# Mutating a nanobody against a VOC family protein

The target is a VOC family protein from an Anaerolineae bacterium. Its site combines strands and loops, with aromatic side chains beside acidic ones.

Target sequence: MALNMRIHRTNTILYCRNWSDTVAFYQHYFDFTVTYETDWFVEFRLSHDTYLSIANASHTTIESVEGQGITLSWQVADVHEARTQLQQEGLEVSKLQKKWGALLFYLHDPEGHRIELWQPLSA

Starting nanobody: QVQLVESGGGLVQTGDSLRLSCAASGRTSSINIMGWFRQAPGKERELVAAIIPHPGVEYYADFAKGRFTISRDNAKNMLYLRMSSLKPEDTAVYYCAADTKKPSKLSVEDFDYWGQGTQVTVSS

Co-folded model of the target and the binder:
């Protein structure tokens, strides 16, 4: 049986043990707009219809998986500029790589989630 | 304006379960957090659990985690607290509360709408 649905807005909720550090990480290095903030839950807007939220796992029934099995794959305008800036600010970032028609690199947030920043290699 | 009305309190025995309900009406779209507080005789009102109406992320005080479950029914504008493994120490008046301010905090003084309370008594 097929469901008839269309997704209008997304919000990825990460349940984090290192909540304070992880909120600070996204706020500082990515300069996302905070759209909702409480003592245990912060929501960021990534783009027009996409959101990322950080929830404090110590106060919920959902456990942190320490980032296992997740890659946050985000397209940026300039991967070179992004990598240089993050590296200059002291973050551990991977080498630039060419894969699947894209230029990309990886880093991790304080909870252990892998982030892939990429741009197309269009001719 | 938001109006909150609790129900479901009563006298139960140690080890029993009980479900509290809170009906919300009025300008419910302005609610940022809903929660349950409790106040035992001679004690200050304390947070039991809270929930963000959307996307439904829960918060539990240490004493409630594992025993209590907060939930909501958006279609009916209802908030619930299912309490299991009740202890005499859980005896209190339980209040439904809502916070419409941003940013929202979990302290008593930051919640701007309250119900009248429902008594829960847990006998030995």
């Amino acid at each position: 049986m097929a469901l008839n649905m269309r997704i209008h807005r997304t919000n990825t909720i990460l349940y984090c043990r290192n909540w304070s550090d992880t909120v600070a990480f996204y706020q500082h290095y990515f300069d996302f707009t905070v759209t909702y903030e409480t003592d245990w839950f912060v929501e960021f807007r990534l783009s027009h219809d996409t959101y990322l939220s950080i929830a404090n796992a110590s106060h919920t029934t959902i456990e942190s998986v320490e980032g296992q099995g997740i890659t946050l794959s985000w397209q940026v305008a300039d991967v070179h500029e992004a990598r240089t800036q993050l590296q200059q600010e002291g973050l551990e970032v991977s080498k630039l790589q060419k894969k699947w028609g894209a230029l990309l690199f990886y880093l991790h947030d304080p909870e252990g989630h892998r982030i892939e920043l990429w741009q197309p290699l269009s001719a | 304006q938001v109006q909150l009305v609790e129900s479901g309190g009563g006298l139960v025995q140690t080890g029993d379960s009980l479900r509290l309900s809170c009906a919300a009406s009025g300008r419910t779209s302005s609610i940022n957090i809903m929660g349950w507080f409790r106040q035992a005789p001679g004690k200050e009102r304390e947070l039991v659990a809270a929930i963000i109406p959307h996307p439904g992320v829960e918060y539990y005080a240490d004493f409630a985690k594992g025993r209590f479950t907060i939930s909501r029914d958006n279609a009916k504008n209802m908030l619930y607290l299912r309490m299991s493994s009740l202890k005499p120490e859980d005896t209190a008046v339980y209040y439904c509360a809502a916070d419409t301010k941003k940013p929202s905090k979990l302290s008593v003084e930051d919640f701007d709408y309250w119900g009248q309370g429902t008594q829960v008594t847990v006998s030995s």

Numbering runs sequentially along each chain and follows no antibody scheme. All structures and binding effects here are model predictions, not experimental findings.

At the start, the binder's CDR2 loop lies against target Trp40 and Phe41, with CDR1 and CDR3 alongside. Each variant is compared with the parent sequence, the best design up to that point.

## H54Y

Binder His54, in CDR2, only grazes target Arg9. Is H54Y predicted to give a stronger binder, a weaker binder or no change?

Result: Essentially no change. Tyr54 finds no steady partner, so the larger ring seems to add nothing here. The parent sequence stays.

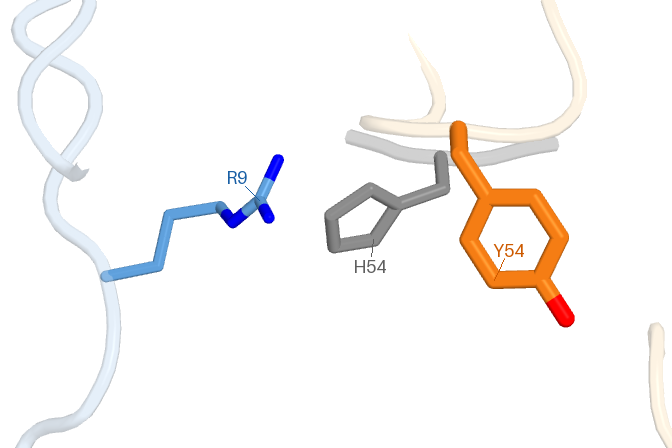
H54Y near target Arg9, with the old side chain gray, the new one orange and target residues blue. In every panel, a dashed line is a polar contact in that particular model; the text goes by what most predictions agree on, which may be fewer bonds.

## V57P

Binder Val57, in CDR2, rests on target Ile13 and Phe41. Is predicted binding lower or higher after V57P?

Result: Higher, and V57P is carried forward. Pro57 sits against target Tyr15, Phe41, Ala55 and Thr60, and its backbone hydrogen-bonds to Trp40. Binder His54 now reaches target Tyr36 and Glu43, while binder Pro55 loses its packing. The compact, rigid ring probably reseats the loop.

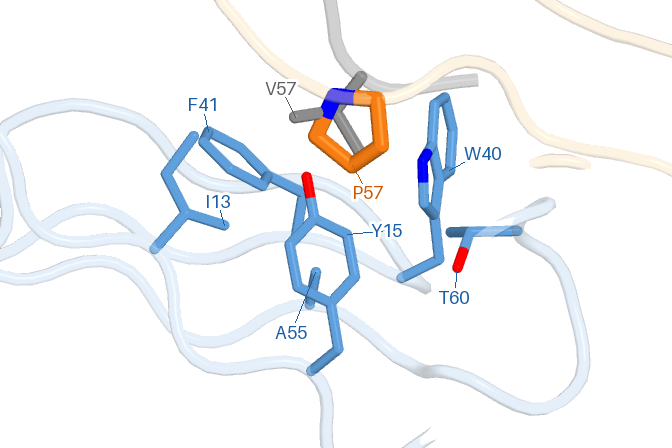
V57P among target Ile13, Tyr15, Trp40, Phe41, Ala55 and Thr60.

## P103L

Binder Pro103, in CDR3, just brushes target Glu37. Does P103L reduce the predicted hold on the target?

Result: Yes, greatly. The model cannot place this variant with confidence, which the loss of so faint a contact does not explain.

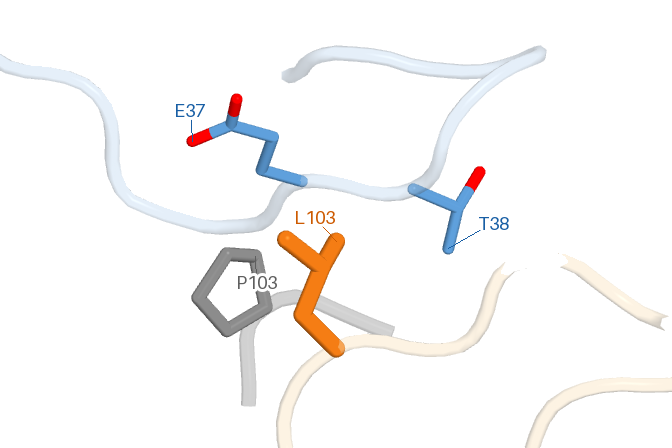
P103L near target Glu37 and Thr38.

## I33T, H54Y and P103K

Binder Ile33, in CDR1, leans on target Thr38 and Trp40. Binder His54 touches target Tyr36 and hydrogen-bonds to Glu43, and binder Pro103 skims target Glu37. Are I33T, H54Y and P103K bad news for predicted binding?

Result: Yes, it suffers badly, and no reliable pose emerges. Polar threonine may suit target Trp40 poorly, but the mutations cannot be judged separately.

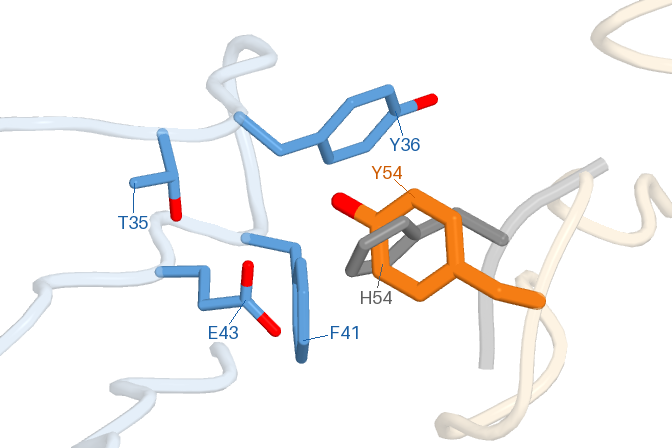
H54Y with target Thr35, Tyr36, Phe41 and Glu43.

## H54M and P57S

Binder His54 contacts target Tyr36 and Glu43, and binder Pro57 nestles by target Tyr15 and Phe41. Does predicted binding rise after H54M and P57S?

Result: No, it falls, and the pose is uncertain. Methionine lacks histidine's hydrogen bonding and serine lacks proline's rigidity, so either could be responsible.

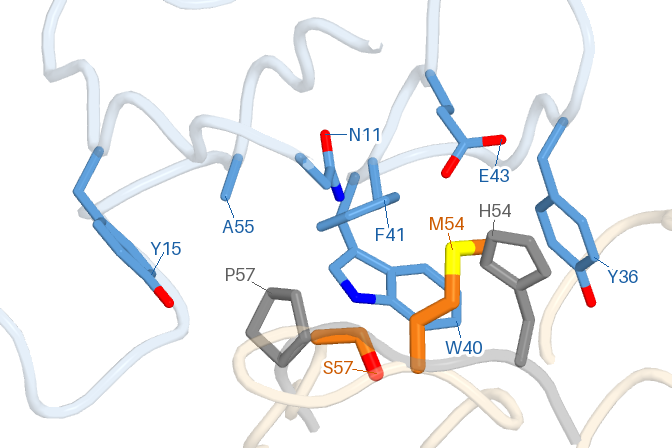
P57S and H54M with target Tyr15, Tyr36, Trp40, Phe41 and Glu43.

## H54Y, D99L and L106F

Binder His54 still meets target Tyr36 and Glu43. In CDR3, Asp99 has no steady contact, while Leu106 lies on target Asp39 and Trp40, its backbone bonding to Asp39. Where do H54Y, D99L and L106F belong in the prediction: stronger, weaker or unchanged?

Result: Stronger, and all three join the parent sequence. Tyr54 and Phe106 both touch target Tyr36, and Phe106 pairs its backbone with that of target Glu37. Leu99 makes no steady contact, but binder Ala50 now meets target Trp40. Aromatic packing around Tyr36 plausibly helps, though no single mutation can take the credit.

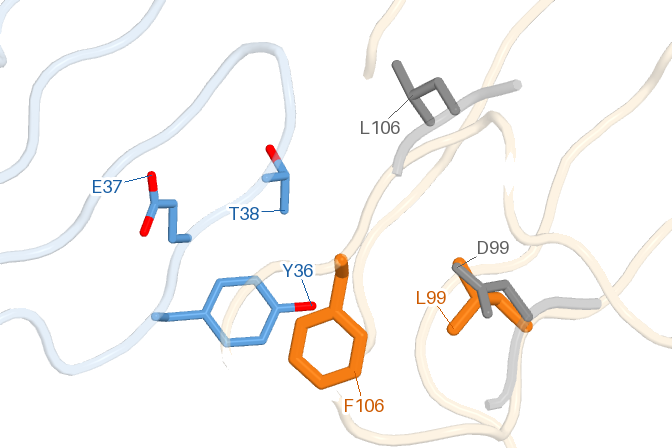
L106F and D99L with target Tyr36, Glu37 and Thr38, the old binder laid onto the new pose.

## G56Y, P57T and Y59M

In CDR2, Gly56 grazes target Ile13, Pro57 keeps its seat by target Phe41, and Tyr59 lies against target Trp40 and His59. Do G56Y, P57T and Y59M leave predicted binding lower or higher?

Result: Far lower, with no trustworthy pose. Replacing glycine and proline may reshape the loop, and methionine removes an aromatic face. The parent sequence stands.

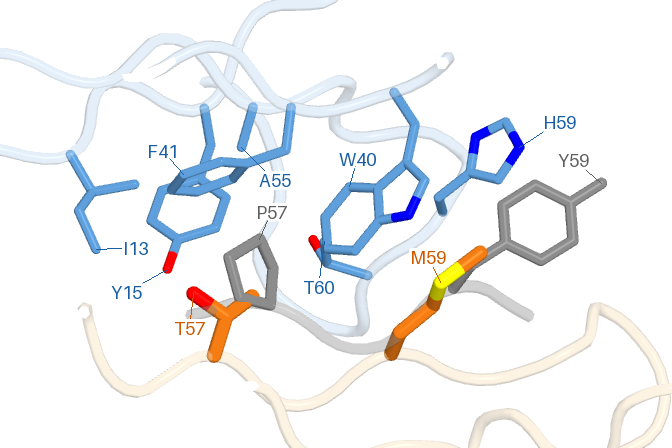
P57T and Y59M with target Tyr15, Trp40, Phe41, His59 and Thr60.

## N32W and E58T

Binder Asn32, in CDR1, touches and hydrogen-bonds to target Tyr36. Binder Glu58, in CDR2, only skims target Trp40, His59 and Thr60. Do N32W and E58T loosen the predicted hold?

Result: Yes, severely, and the model settles on no pose. Tryptophan may be too bulky beside target Tyr36, but E58T could also contribute.

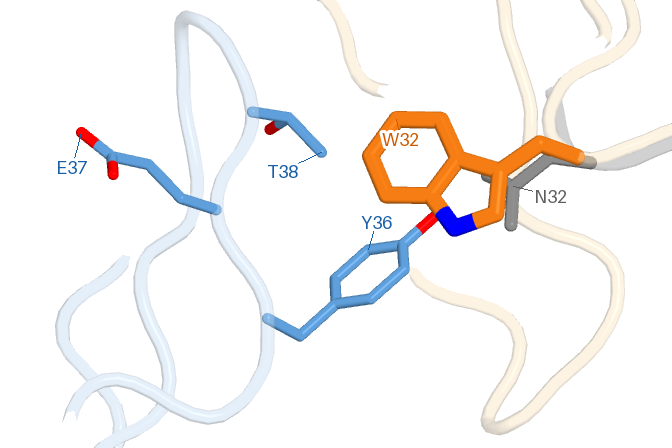
N32W with target Tyr36, Glu37 and Thr38, the variant laid onto the earlier design's pose.

## P103R

Binder Pro103 now has no steady contact with the target. Is P103R bad news for predicted binding?

Result: No, good news: it rises, and P103R is kept. Arg103 has no steady partner either, so contacts do not explain the gain. Distant attraction to the acidic site is one possibility.

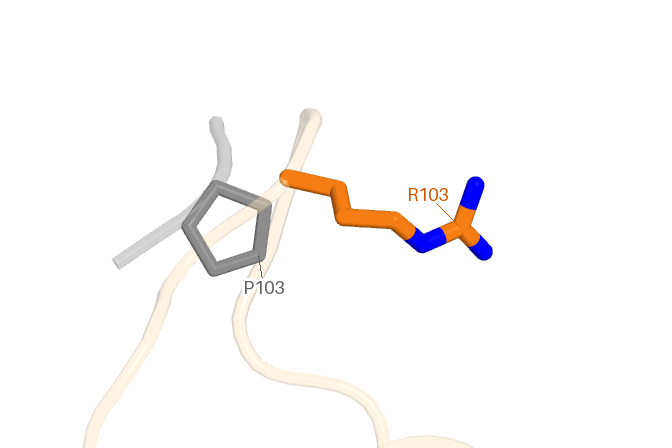
P103R, with no target residue close enough to be drawn.

## P57L

Binder Pro57 touches target Phe41, Ala55 and Thr60, with a backbone hydrogen bond to Trp40. Does predicted binding rise with P57L?

Result: No, it falls steeply, leaving no dependable pose. Valine was tolerated and proline did better, so this spot probably needs compactness as well as nonpolar character.

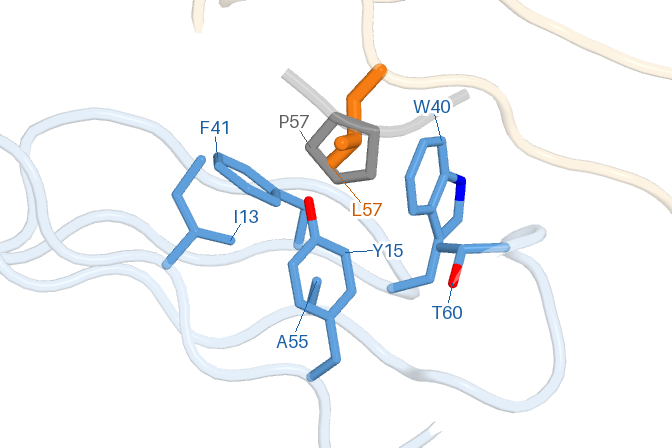
P57L among target Ile13, Tyr15, Trp40, Phe41, Ala55 and Thr60.

## I33G and Y59F

Binder Ile33 rests on target Thr38 and Trp40, and binder Tyr59 on target Trp40 and His59. With I33G and Y59F, is the binder predicted to be stronger, weaker or the same?

Result: Much weaker. Phe59 keeps both partners, whereas Gly33 merely brushes target Tyr36, and binder Pro57 loses its bond to target Trp40. Removing the isoleucine side chain is the likelier cause, although it is not tested alone.

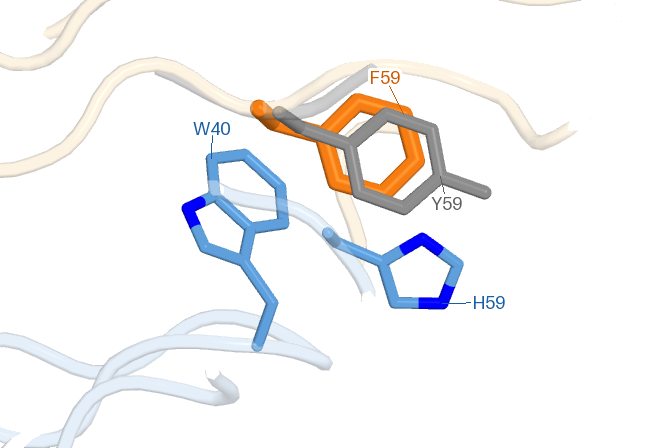
Y59F with target Trp40 and His59.

## Y59A

Binder Tyr59 lies against the rings of target Trp40 and His59. Is predicted binding lower or higher after Y59A alone?

Result: Much lower, and the placement becomes uncertain. Alanine's methyl group presumably cannot cover the surface that an aromatic ring does.

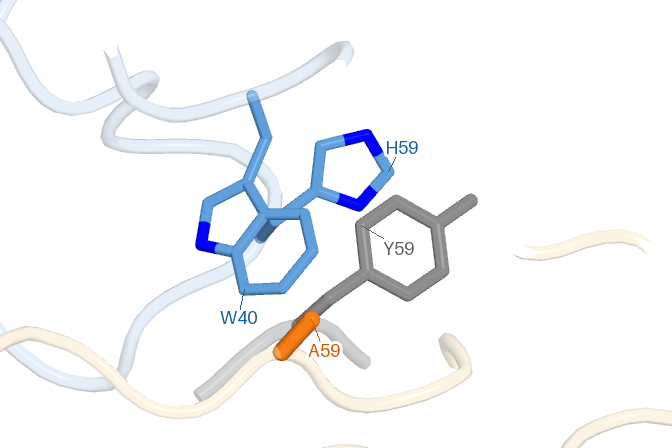
Y59A with target Trp40 and His59.

## Y54L, F106L and S107T

Binder Tyr54 and Phe106 touch target Tyr36, Phe106 pairs backbones with target Glu37, and binder Ser107, in CDR3, hydrogen-bonds to target Asp39. Do Y54L, F106L and S107T reduce the predicted hold?

Result: Yes, sharply. Leu54 still touches target Tyr36, but Leu106 shifts to target Asp39 and Trp40, and Thr107 has no steady partner. Binder Ile33 and Ala50 also leave target Trp40. CDR3 appears to lose its seating, with the blame undivided among the mutations.

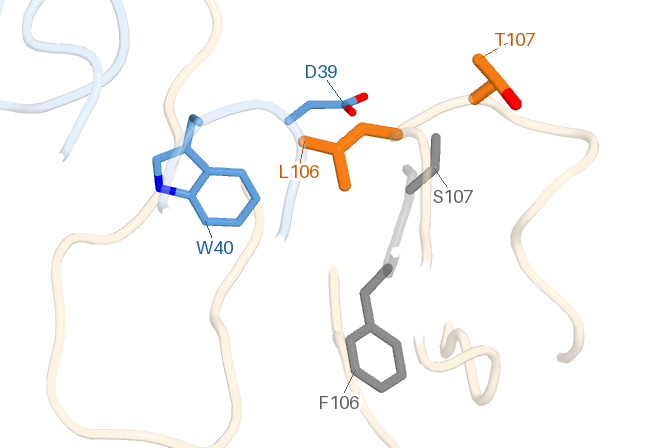
F106L and S107T with target Asp39 and Trp40, the old binder laid onto the new pose.

## P53F and E58D

In CDR2, Pro53 grazes target Tyr36, and Glu58 skims target Trp40, His59 and Thr60. Do P53F and E58D spell trouble for predicted binding?

Result: No, it improves, and both enter the parent sequence. Phe53 has no steady contact and Asp58 stays peripheral. However, binder Tyr54 gains hydrogen bonds to target Arg9 and Glu43, while binder Asn32 and Ile33 lose contacts. The benefit is probably indirect, through a shift in CDR2.

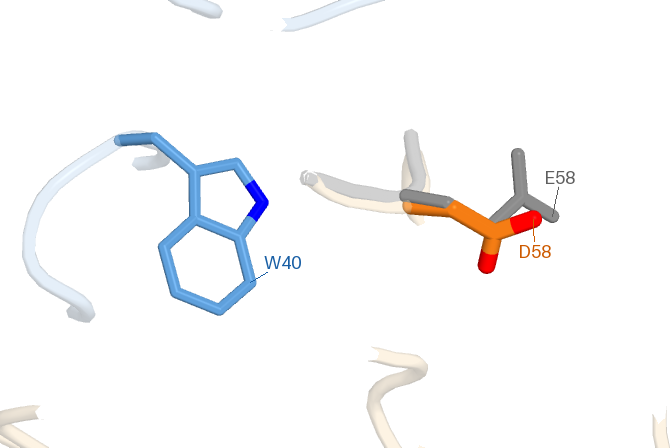
E58D near target Trp40.

## I52M and S107N

Binder Ile52, in CDR2, sits among target Tyr36, Trp40 and Phe41, and binder Ser107 hydrogen-bonds to target Asp39. Does predicted binding rise after I52M and S107N?

Result: No, it stays about flat, and neither is kept. Met52 retains the aromatic partners and adds target Thr38, while Asn107 only grazes target Asp39. Added packing may offset the lost hydrogen bond.

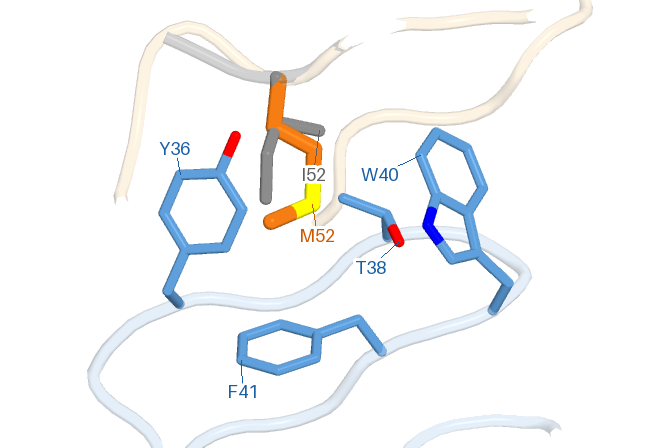
I52M among target Tyr36, Thr38, Trp40 and Phe41.

## S104D

Binder Ser104, in CDR3, lightly touches target Glu37. Which prediction fits S104D: stronger, weaker or no change?

Result: Far weaker. Asp104 forms a salt bridge with target Arg9 and a hydrogen bond to Asn11, but lies close to the negative Glu43, and binder Tyr54 loses its bond to target Arg9. Repulsion and competition probably outweigh the new bonds.

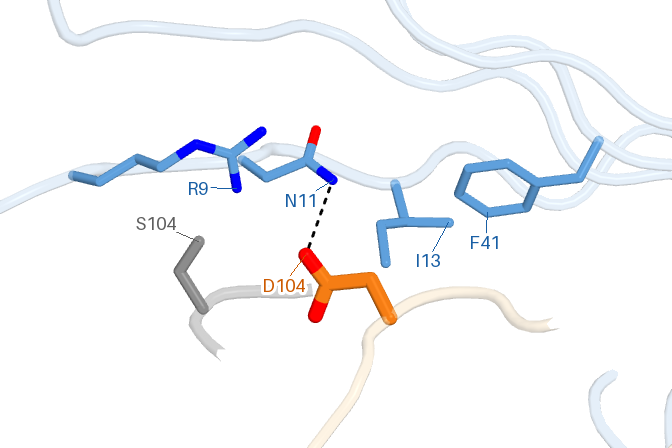
S104D with target Arg9, Asn11, Ile13 and Phe41, the old binder laid onto the new pose.

## I33F

Binder Ile33 now only brushes target Tyr36 and Thr38. Does I33F make predicted binding lower or higher?

Result: Far lower, so the parent sequence stays. Phe33 presses on target Tyr36, and binder Phe106 moves from there to target Trp40. Binder Ala50 and Lys105 lose their packing on target Trp40 and Glu37, respectively. The new ring seems to crowd out an existing arrangement.

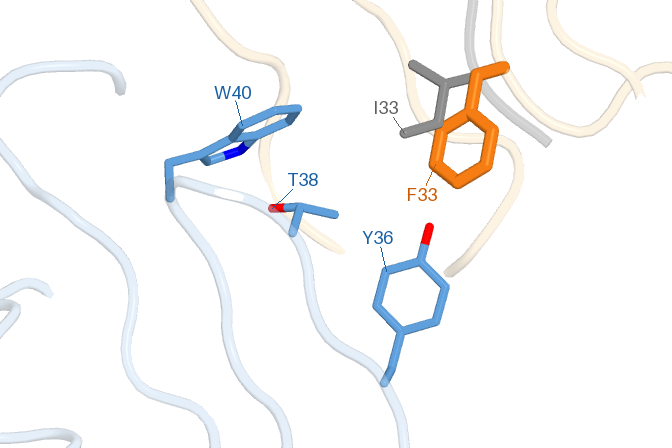
I33F with target Tyr36, Thr38 and Trp40.

## What this target wants from a binder

The best design carries P53F, H54Y, V57P, E58D, D99L, P103R and L106F. It is predicted to bind far better than the start, with a confidently modelled interface.

Final sequence: QVQLVESGGGLVQTGDSLRLSCAASGRTSSINIMGWFRQAPGKERELVAAIIFYPGPDYYADFAKGRFTISRDNAKNMLYLRMSSLKPEDTAVYYCAALTKKRSKFSVEDFDYWGQGTQVTVSS

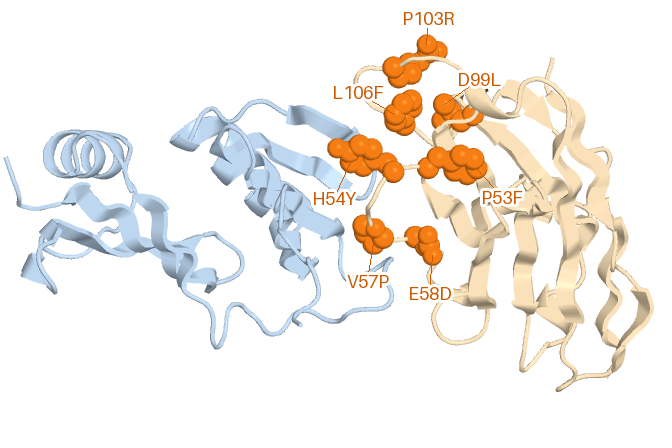
The final complex, target pale blue and binder pale orange, with side chains that differ from the start as orange spheres.

The predictions favor nonpolar cover for target Tyr36, Trp40 and Phe41. On the binder, that means small Ala50, an aliphatic residue at 52, compact proline at 57 and aromatic rings at 59 and 106, although Phe106 is never tested alone. Binder Tyr54 adds hydrogen bonds to target Arg9 and Glu43, seen only after its neighbors change.

Polar contacts frame this core. Binder framework residues Tyr60 and Lys65 bond to the target loop around His59, and Lys65 forms a salt bridge with target Glu63. Binder Lys105 pairs with target Asp39, which also hydrogen-bonds to binder Ser107 and the backbone of Val108. Arginine is favored at binder position 103 despite making no steady contact.

In the binder, the predictions argue against leucine at 57 or 103, alanine at 59, aspartate at 104 and phenylalanine at 33, where isoleucine remains the safest choice. A new contact appears worthwhile only when it leaves the important neighboring ones in place.